The chemical problem at this site was how to cover a patch of leucines and methionines while accommodating the charged side chains around it, most of them acidic. Burying nonpolar surface is generally favorable, but stripping water from a charge is costly unless it finds a partner. The site spanned helices and a connecting loop of a hemerythrin domain-containing protein from Streptosporangiaceae, and the binder was a helical minibinder of 71 residues.

Target sequence: MAKVVQEGDVIDVIVEQHKRIRQLFSEVTHGRGKARAKAFAELAHLLTVHEEAEEKVVHPVTRGVARGVAEARVHEEDEAKKLLGRLVEMGPDAEGFEEMFSLLKHDVDTHATNEQREEFPKLREHCDEDRLRAMAEEFRGVQALKGGQRSR

Starting binder: MTIEELDREMDELEKLAESGNEEEWLRIFVKIYDRAKASGISEREFFRASPPARRALRRARRRRRRRRRRR

Structure prediction before any mutation:
């Protein structure tokens, strides 16, 4: 009997989404017209559900073992939401969009790095693999609920 | 904020681009945008004032990218 390979733990899920987010940033940066607008809408959606799931599922666990690390990540996410909100309001064709978008890209890249360097080691130290896999299911569940509400 | 103050802020932002401090430039740009909006300056008025500063940033970015490739 061939074993079905389990999906990775919550850290694997988040890292794969970081890769997709970086690809979408590149598509917006190098795209034009409708393709750029579509990529930006997709990026805005993914960032929103990604950060909401982190805040519901991941950062509370980190807070229990490394409060300052968790609080720094939530602060970074709050600031990114504000920038994203400005960009959504402006639209991808507005003057100044590229400049504000590049700040969002910088902040999201830094945030992803901070998660991978500061937060995820704490999770691996204090959560066994069964817990991390359960968190992946919770994480995807939060995203599916929020995505359905937001994808309209 | 007045249009005259906006113009002065953009002059300072243009100069800042030459220092190579891109993150600081971007954060100040967002702060100026927020203040202008809160003061009733339209987006059209704001973005009419910004091109010299934005061009300076784009030039500085091109110089930094070329240096990184050669390392």
């Amino acid at each position: 009997m061939a074993k079905v390979v389990q999906e990775g733990d919550v850290i694997d899920v988040i890292v794969e989404q970081h890769k997709r987010i970086r690809q979408l940033f590149s598509e917006v940066t190098h795209g034009r017209g409708k393709a750029r607008a579509k990529a930006f809408a997709e990026l805005a959606h993914l960032l929103t559900v990604h950060e909401e799931a982190e805040e519901k599922v991941v950062h509370p666990v980190t807070r229990g073992v490394a409060r300052g690390v968790a609080e720094a990540r939530v602060h970074e996410e709050d600031e990114a939401k504000k920038l994203l909100g400005r960009l959504v309001e402006m639209g991808p064709d507005a003057e100044g969009f590229e400049e504000m978008f590049s700040l969002l890209k910088h902040d999201v890249d830094t945030h992803a790095t901070n998660e991978q360097r500061e937060e995820f080691p704490k999770l691996r130290e204090h959560c066994d693999e069964d817990r991390l896999r359960a968190m992946a299911e919770e994480f995807r569940g939060v995203q599916a609920l929020k995505g359905g509400q937001r994808s309209r | 904020m007045t249009i005259e103050e906006l113009d002065r802020e953009m002059d300072e932002l243009e100069k800042l681009a030459e220092s190579g401090n891109e993150e600081e430039w971007l954060r100040i740009f967002v702060k100026i945008y927020d203040r202008a909006k809160a003061s009733g300056i339209s987006e059209r008025e704001f973005f009419r004032a910004s091109p010299p500063a934005r061009r300076a940033l784009r030039r500085a970015r091109r110089r930094r990218r070329r240096r990184r490739r050669r390392r």

Every structure here was predicted, and every verdict on binding was computed from those models, not measured.

At the start, binder helix 2 lay across target L83, M100 and L103, with salt bridges to target R86, E89 and D107. Binder helix 3 met the target loop around E95 and G96 and reached target E99 and S102. Mutated positions below always belong to the binder, and target residues are marked as such.

## Trial 1: positions 45 and 47

The mutations were E to Q at position 45 and F to Q at position 47, both in helix 3. E45 had no stable partner, while F47 lay against target M90, E95 and G96. Predicted affinity increased sharply, and both were kept.

Q47 sat against target A94 and E95, Q45 stayed free, and binder Y33 gained contact with target M90. A polar side chain may have suited the loop better than a phenyl ring, although neither mutation was tested alone.

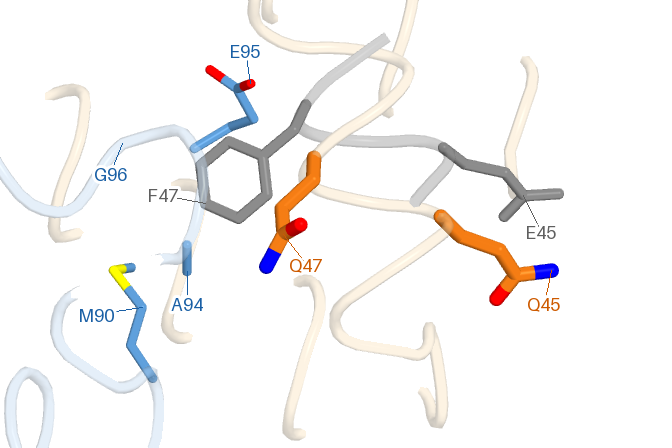
F to Q at position 47 and E to Q at position 45, with old side chains gray, new ones orange, and target M90, A94, E95 and G96 blue. These views use one predicted model apiece and draw its polar contacts as dashes; the text follows the consensus of the predictions, so the two can differ.

## Trial 2: positions 33, 43 and 47

This trial combined Y to D at position 33, E to V at position 43 and Q to K at position 47. Y33 had covered target R86, M90 and M100, E43 had grazed target M90, and Q47 had met target A94 and E95. The variant ranked far worse and was dropped.

It could not be placed reliably on the target. Replacing a ring with a short carboxylate beside methionines was a plausible cause, though the other mutations may have contributed.

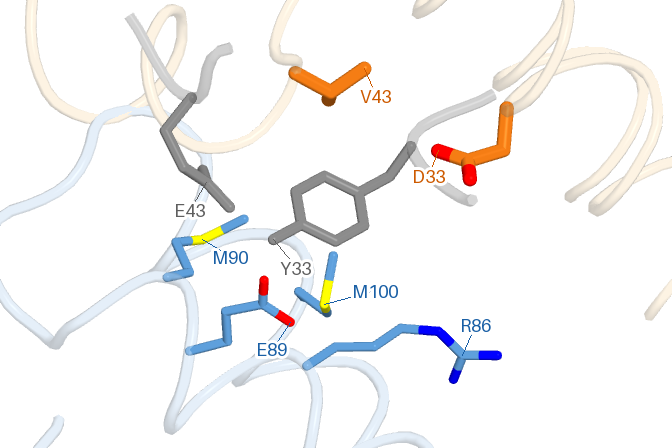
Y to D at position 33 and E to V at position 43, overlaid on the earlier pose, with target R86, E89, M90 and M100.

## Trial 3: position 47

The only mutation was Q to R at position 47, where glutamine had touched target A94 and E95. Computed binding went down, so Q47 stayed.

R47 still lay against target E95, but it formed no salt bridge and lost target A94. The longer side chain perhaps fitted the loop poorly; a nearby opposite charge was not enough.

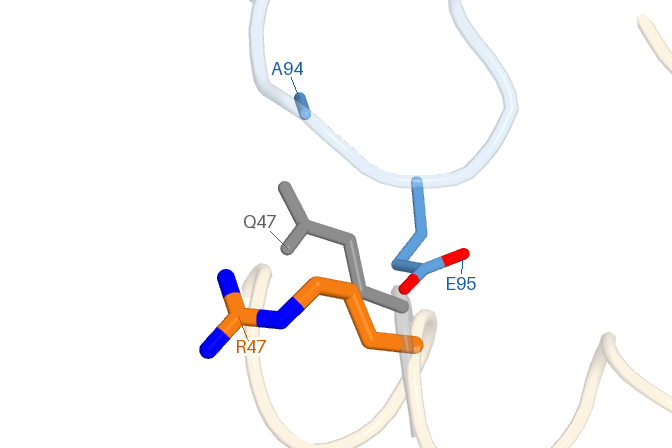
Q to R at position 47, beside target A94 and E95.

## Trial 4: positions 25, 27 and 30

Helix 2 received W to N at position 25, R to N at position 27 and V to I at position 30. W25 had rested on target E99, R27 had touched target L103 and paired with target D107, and V30 had contacted target L83, R86 and M100. Predicted affinity decreased steeply, and the set was discarded.

No dependable binding mode emerged. Short asparagines probably could not replace the tryptophan's surface or the arginine's reach, and the isoleucine's own effect remained unknown.

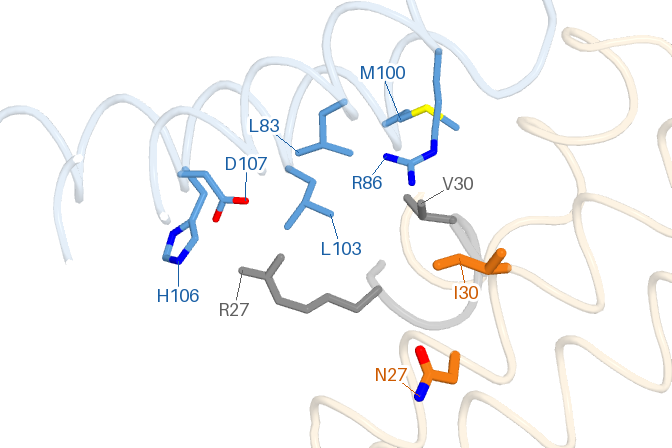
V to I at position 30 and R to N at position 27, overlaid on the earlier pose, near target L83, R86, M100, L103 and D107.

## Trial 5: positions 26 and 27

Next came L to W at position 26 and R to L at position 27. L26 had nestled against target E99 and L103, beside the salt bridge from R27 to target D107. The pair was expected to hurt badly and was not kept.

The model left the binder's placement uncertain. Tryptophan may have crowded the interface, and leucine could not supply the charge pair.

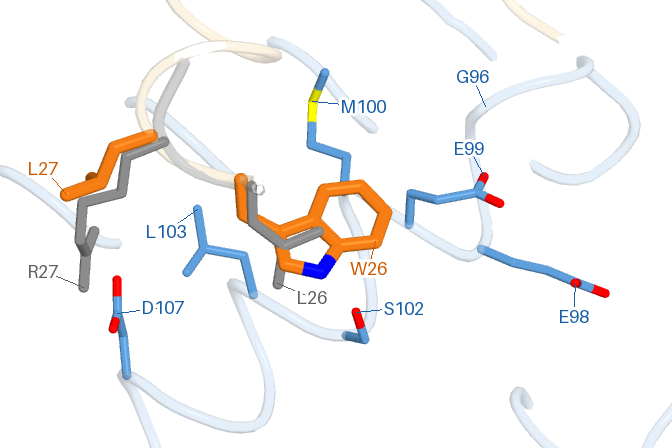
L to W at position 26 and R to L at position 27, overlaid on the earlier pose, near target E99, L103 and D107.

## Trial 6: positions 26 and 61

Here L to K at position 26 accompanied R to E at position 61. L26 had contacted target E99 and L103, and R61 had hydrogen-bonded to target S102. Computed binding went far down, and both were rejected.

K26 kept the leucine's neighbors and added a hydrogen bond to target S102, while E61 lost steady contact. Likely costs were a partly buried lysine and an extra negative charge near an acidic surface.

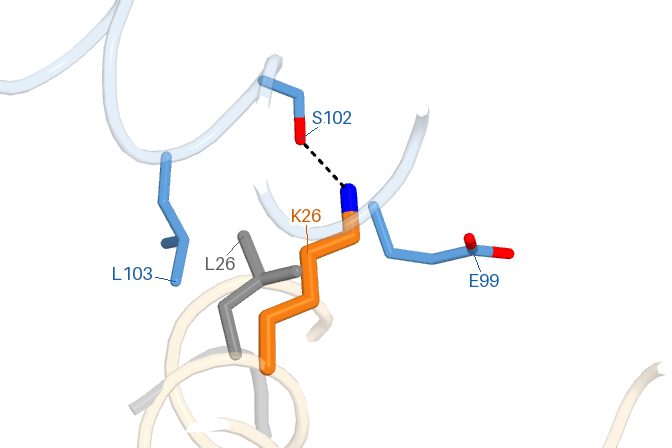
L to K at position 26, with target E99, S102 and L103.

## Trial 7: positions 23, 34 and 43

The mutations were E to N at position 23, D to S at position 34 and E to D at position 43. E23 had leaned on target H106, D34 had formed a salt bridge with target R86, and E43 had only brushed target M90. This design ranked much worse and was set aside.

Its pose was too uncertain to read contacts from. Losing the charged partner of target R86 was a reasonable suspect, but that change was not isolated.

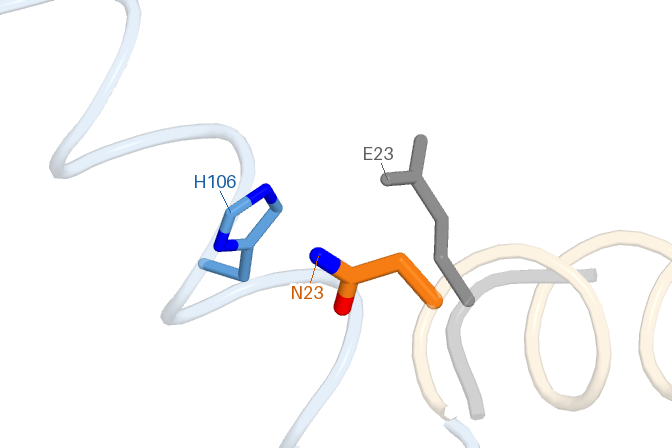
E to N at position 23, beside target H106.

## Trial 8: position 51

This trial made one mutation in helix 3, P to R at position 51, where proline had no lasting contact with the target. Predicted affinity increased, and this became the best design so far.

R51 formed a salt bridge with target E95, which arginine at position 47 had not done. That pairing probably explained the gain, though removing a proline may also have steadied the helix.

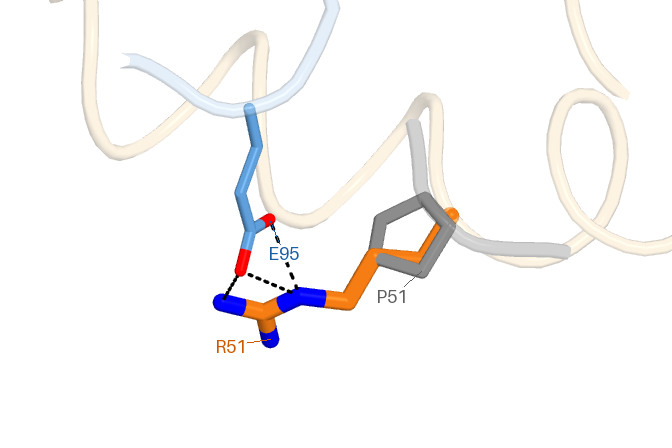
P to R at position 51, beside target E95.

## Trial 9: positions 54 and 58

Further along helix 3 came R to Q at position 54 and R to Y at position 58. R54 had lain across target E95 and E99, pairing with the former, while R58 paired with the latter. A large decrease in predicted affinity followed, so both arginines stayed.

The prediction gave no trustworthy arrangement of the complex. Neutral replacements presumably removed much of the attraction to these glutamates.

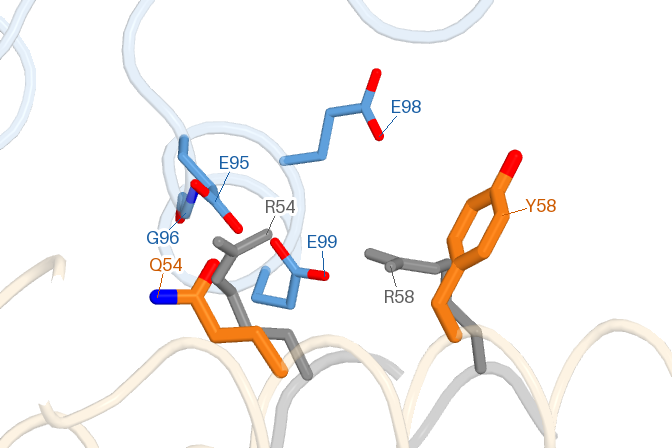
R to Q at position 54 and R to Y at position 58, with target E95, G96, E98 and E99.

## Trial 10: positions 29, 33 and 54

This variant carried F to Y at position 29, Y to G at position 33 and R to F at position 54. F29 had touched target E99 and M100, Y33 had covered target R86, M90 and M100, and R54 had paired with target E95. It ranked far worse and was dropped.

The binder shifted: Y29 met target R86 and M100, G33 hardly reached target R86, and F54 lay on target G96. Binder E43 gained a salt bridge to target R86, but binder E23 and W25 lost target H106 and E99, respectively. The new contacts apparently did not repay the missing ring and charge.

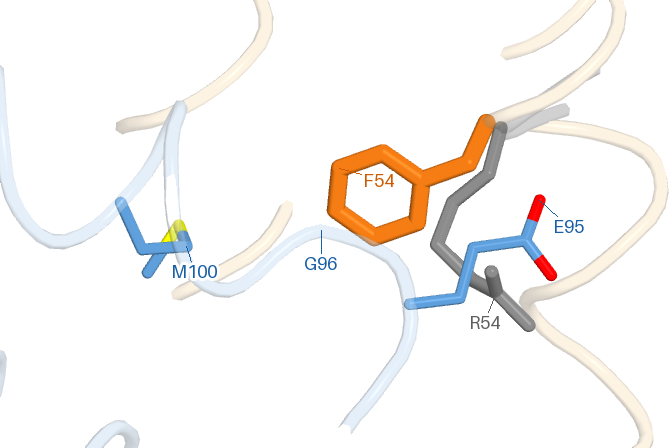
R to F at position 54, with the old binder overlaid on the new pose, near target E95, G96 and M100.

## Trial 11: position 27

The single mutation was R to K at position 27, where arginine had lain on target L103 and paired with target D107. Computed binding went down sharply, and R27 was retained.

K27 still touched target L103, but the salt bridge was gone despite the unchanged charge. Arginine's longer reach and broad guanidinium group seemed to be what this spot required.

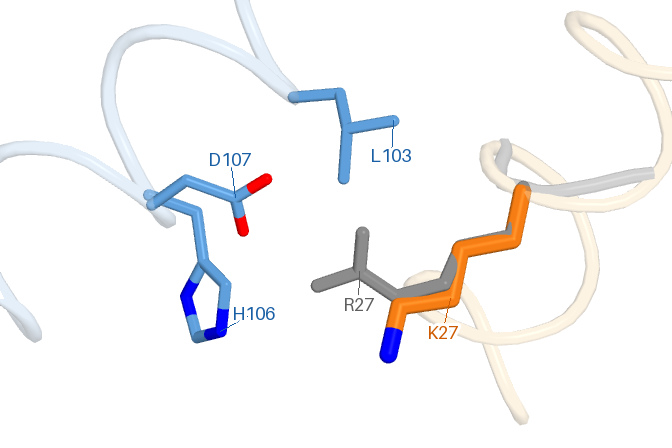
R to K at position 27, with target L103, H106 and D107.

## Trial 12: positions 23, 43 and 47

The mutations were E to L at position 23, E to L at position 43 and Q to E at position 47. E23 had hydrogen-bonded to target H106 while sitting near the like charge of target D107. E43 had no steady partner, and Q47 had touched target E95. The combination ranked better and was carried forward.

L23 rested on target H106, L43 reached target M90, and E47 hydrogen-bonded to the backbone of target E95. Less repulsion, added nonpolar contact and the backbone bond could each have contributed.

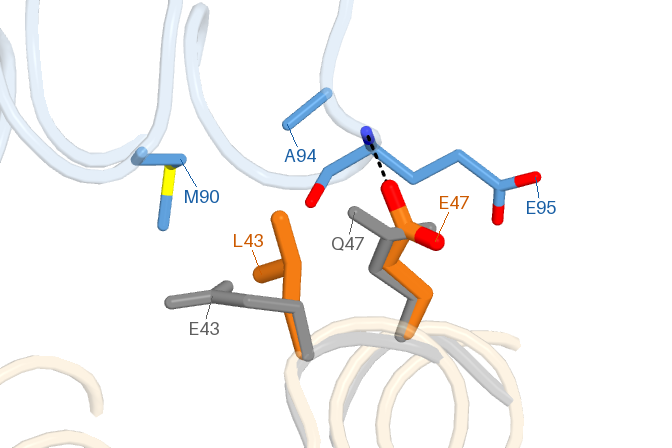
Q to E at position 47 and E to L at position 43, with target M90, A94 and E95.

## Trial 13: positions 26, 43 and 57

This trial made L to I at position 26, L to M at position 43 and L to N at position 57. L26 had contacted target E99 and L103, L43 had met target M90, and L57 had skimmed target E99. Predicted affinity decreased, so the leucines stayed.

The replacements kept the same partners, but binder R61 lost its hydrogen bond to target S102. Subtle differences in shape may have mattered; the contacts did not single out a mutation.

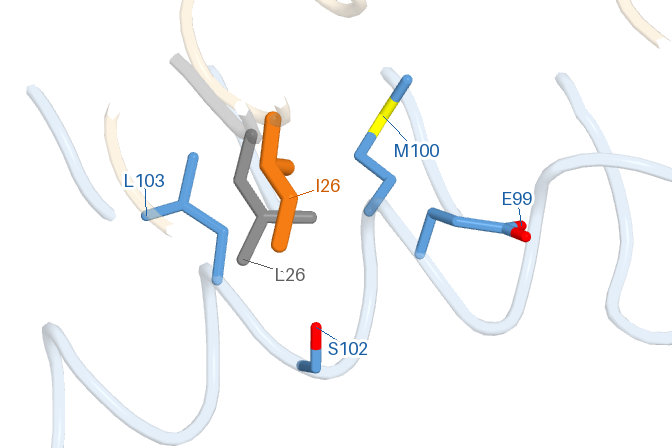
L to I at position 26, with target E99, M100, S102 and L103.

## Trial 14: positions 34 and 57

Here D to F at position 34 joined L to F at position 57. D34 had paired with target R86, and L57 had only just reached target E99. These mutations were expected to hurt and were not adopted.

F34 spread over target K82, L83 and R86, while F57 remained peripheral. Some packing was gained elsewhere, but binder V30 lost target R86 and binder R61 lost its bond to target S102. Broader contact seemingly did not make up for the polar interactions given up.

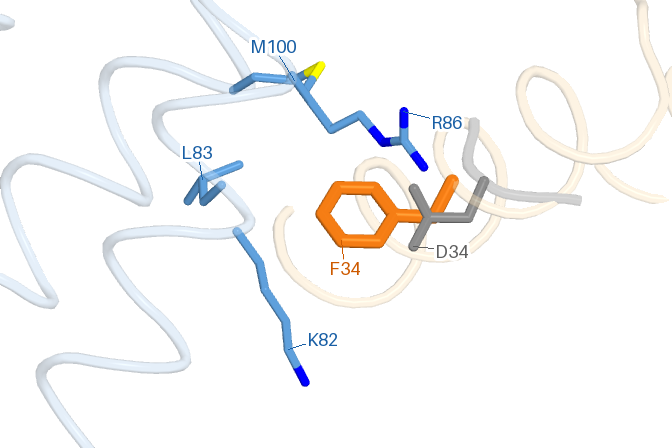
D to F at position 34, with target K82, L83, R86 and M100.

## Trial 15: positions 51 and 54

The mutations were R to Y at position 51 and R to H at position 54, where both arginines had formed salt bridges with target E95. Computed binding went down, and neither was kept.

Both rings touched target E95, H54 hydrogen-bonded to target E99, and binder R58 picked up a salt bridge to target E95. These contacts probably compensated only partly for the lost charges.

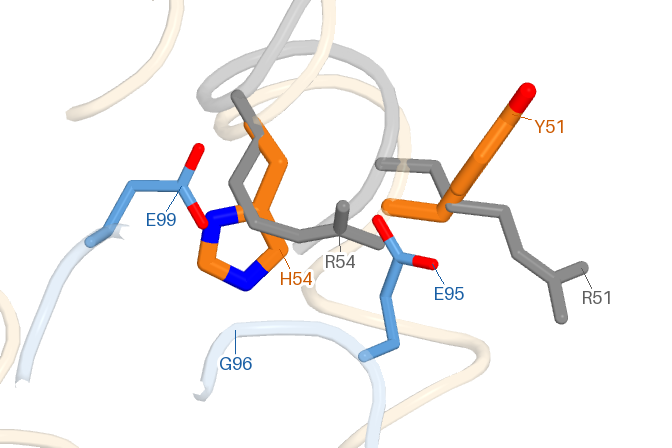
R to H at position 54 and R to Y at position 51, with target E95, G96 and E99.

## Trial 16: positions 3, 23 and 31

This variant had I to L at position 3, L to V at position 23 and K to S at position 31. Only L23 had a steady partner, target H106. Predicted affinity was essentially unchanged, and the best design so far stood.

V23 kept that contact and the other positions stayed out of the interface, suggesting that a smaller nonpolar residue sufficed.

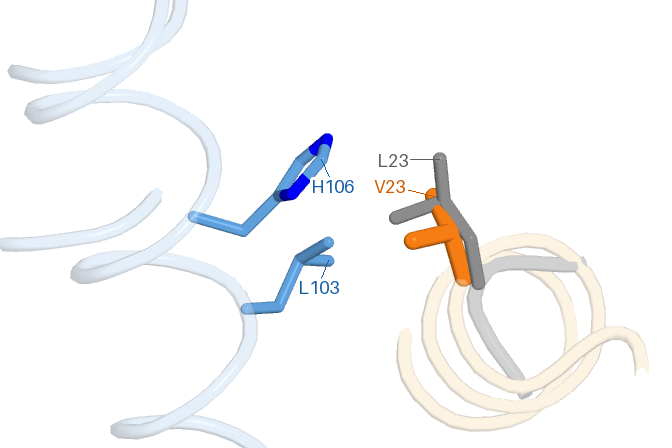
L to V at position 23, with target L103 and H106.

## Trial 17: positions 23, 24 and 64

Here L to V at position 23 came with E to A at position 24 and R to A at position 64. L23 had touched target H106, while E24 and R64 had no regular contacts. The design ranked about the same and was not carried forward.

V23 again met target H106, and neither alanine engaged the target. These charges outside the interface appeared to matter little.

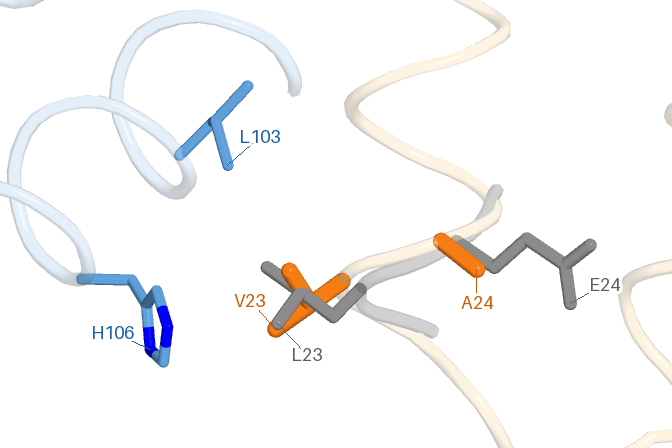
L to V at position 23 and E to A at position 24, with target L103 and H106.

## Trial 18: position 33

The mutation was Y to E at position 33, whose ring had covered target R86, M90 and M100. Predicted affinity decreased greatly, and Y33 stayed.

The complex could no longer be modelled with confidence. Glutamate might in principle have paired with target R86, but the methionines probably needed a broad, largely nonpolar partner. That also fitted the variants with aspartate or glycine here.

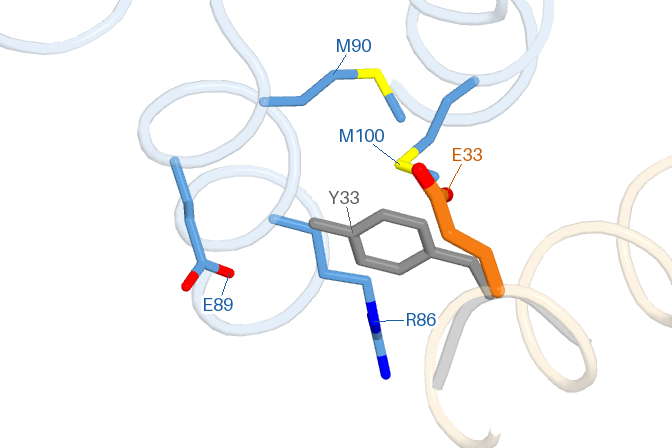
Y to E at position 33, overlaid on the earlier pose, with target R86, E89, M90 and M100.

## What the predictions favored

The best design overall came from trial 12 and ranked far better than the start, with a confidently predicted interface. It differed from the starting binder by carrying L23, L43, Q45, E47 and R51.

Final binder: MTIEELDREMDELEKLAESGNELEWLRIFVKIYDRAKASGISLRQFERASRPARRALRRARRRRRRRRRRR

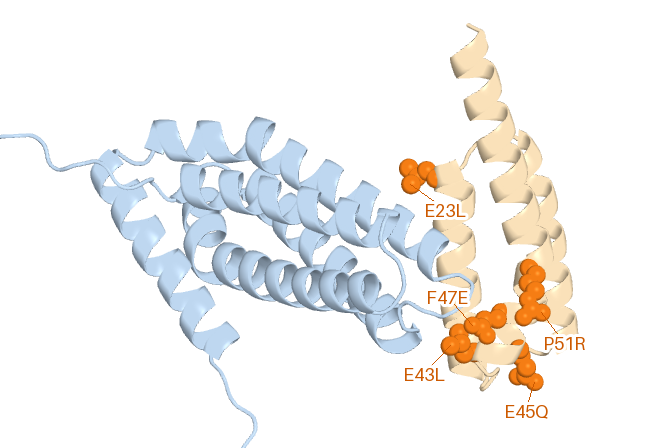
The whole final complex, with the target pale blue, the binder pale orange and side chains that differ from the start as orange spheres.

On binder helix 2, the predictions favored a nonpolar center flanked by matched charges. Single mutations gave the clearest support to Y33, over target M90 and M100, and to R27, paired with target D107. Binder W25, L26, F29 and V30 filled out the center and D34 paired with target R86, though these were only changed in combinations. Binder K37 paired with target E89 but went untested.

On helix 3, they favored arginines at positions 51, 54 and 58 facing target E95 and E99, with R61 bonding to target S102. At the edges, the better designs had leucine or valine at position 23, leucine at position 43, and glutamine or glutamate at position 47.

The changes to avoid were an acid at position 33, lysine at position 27 and arginine at position 47. Less directly, the predictions also disfavored charge or extra bulk at position 26, and trading salt bridges for aromatic contact. Positive charge was expected to help on this acidic surface where the side chain could actually reach and pair with a carboxylate.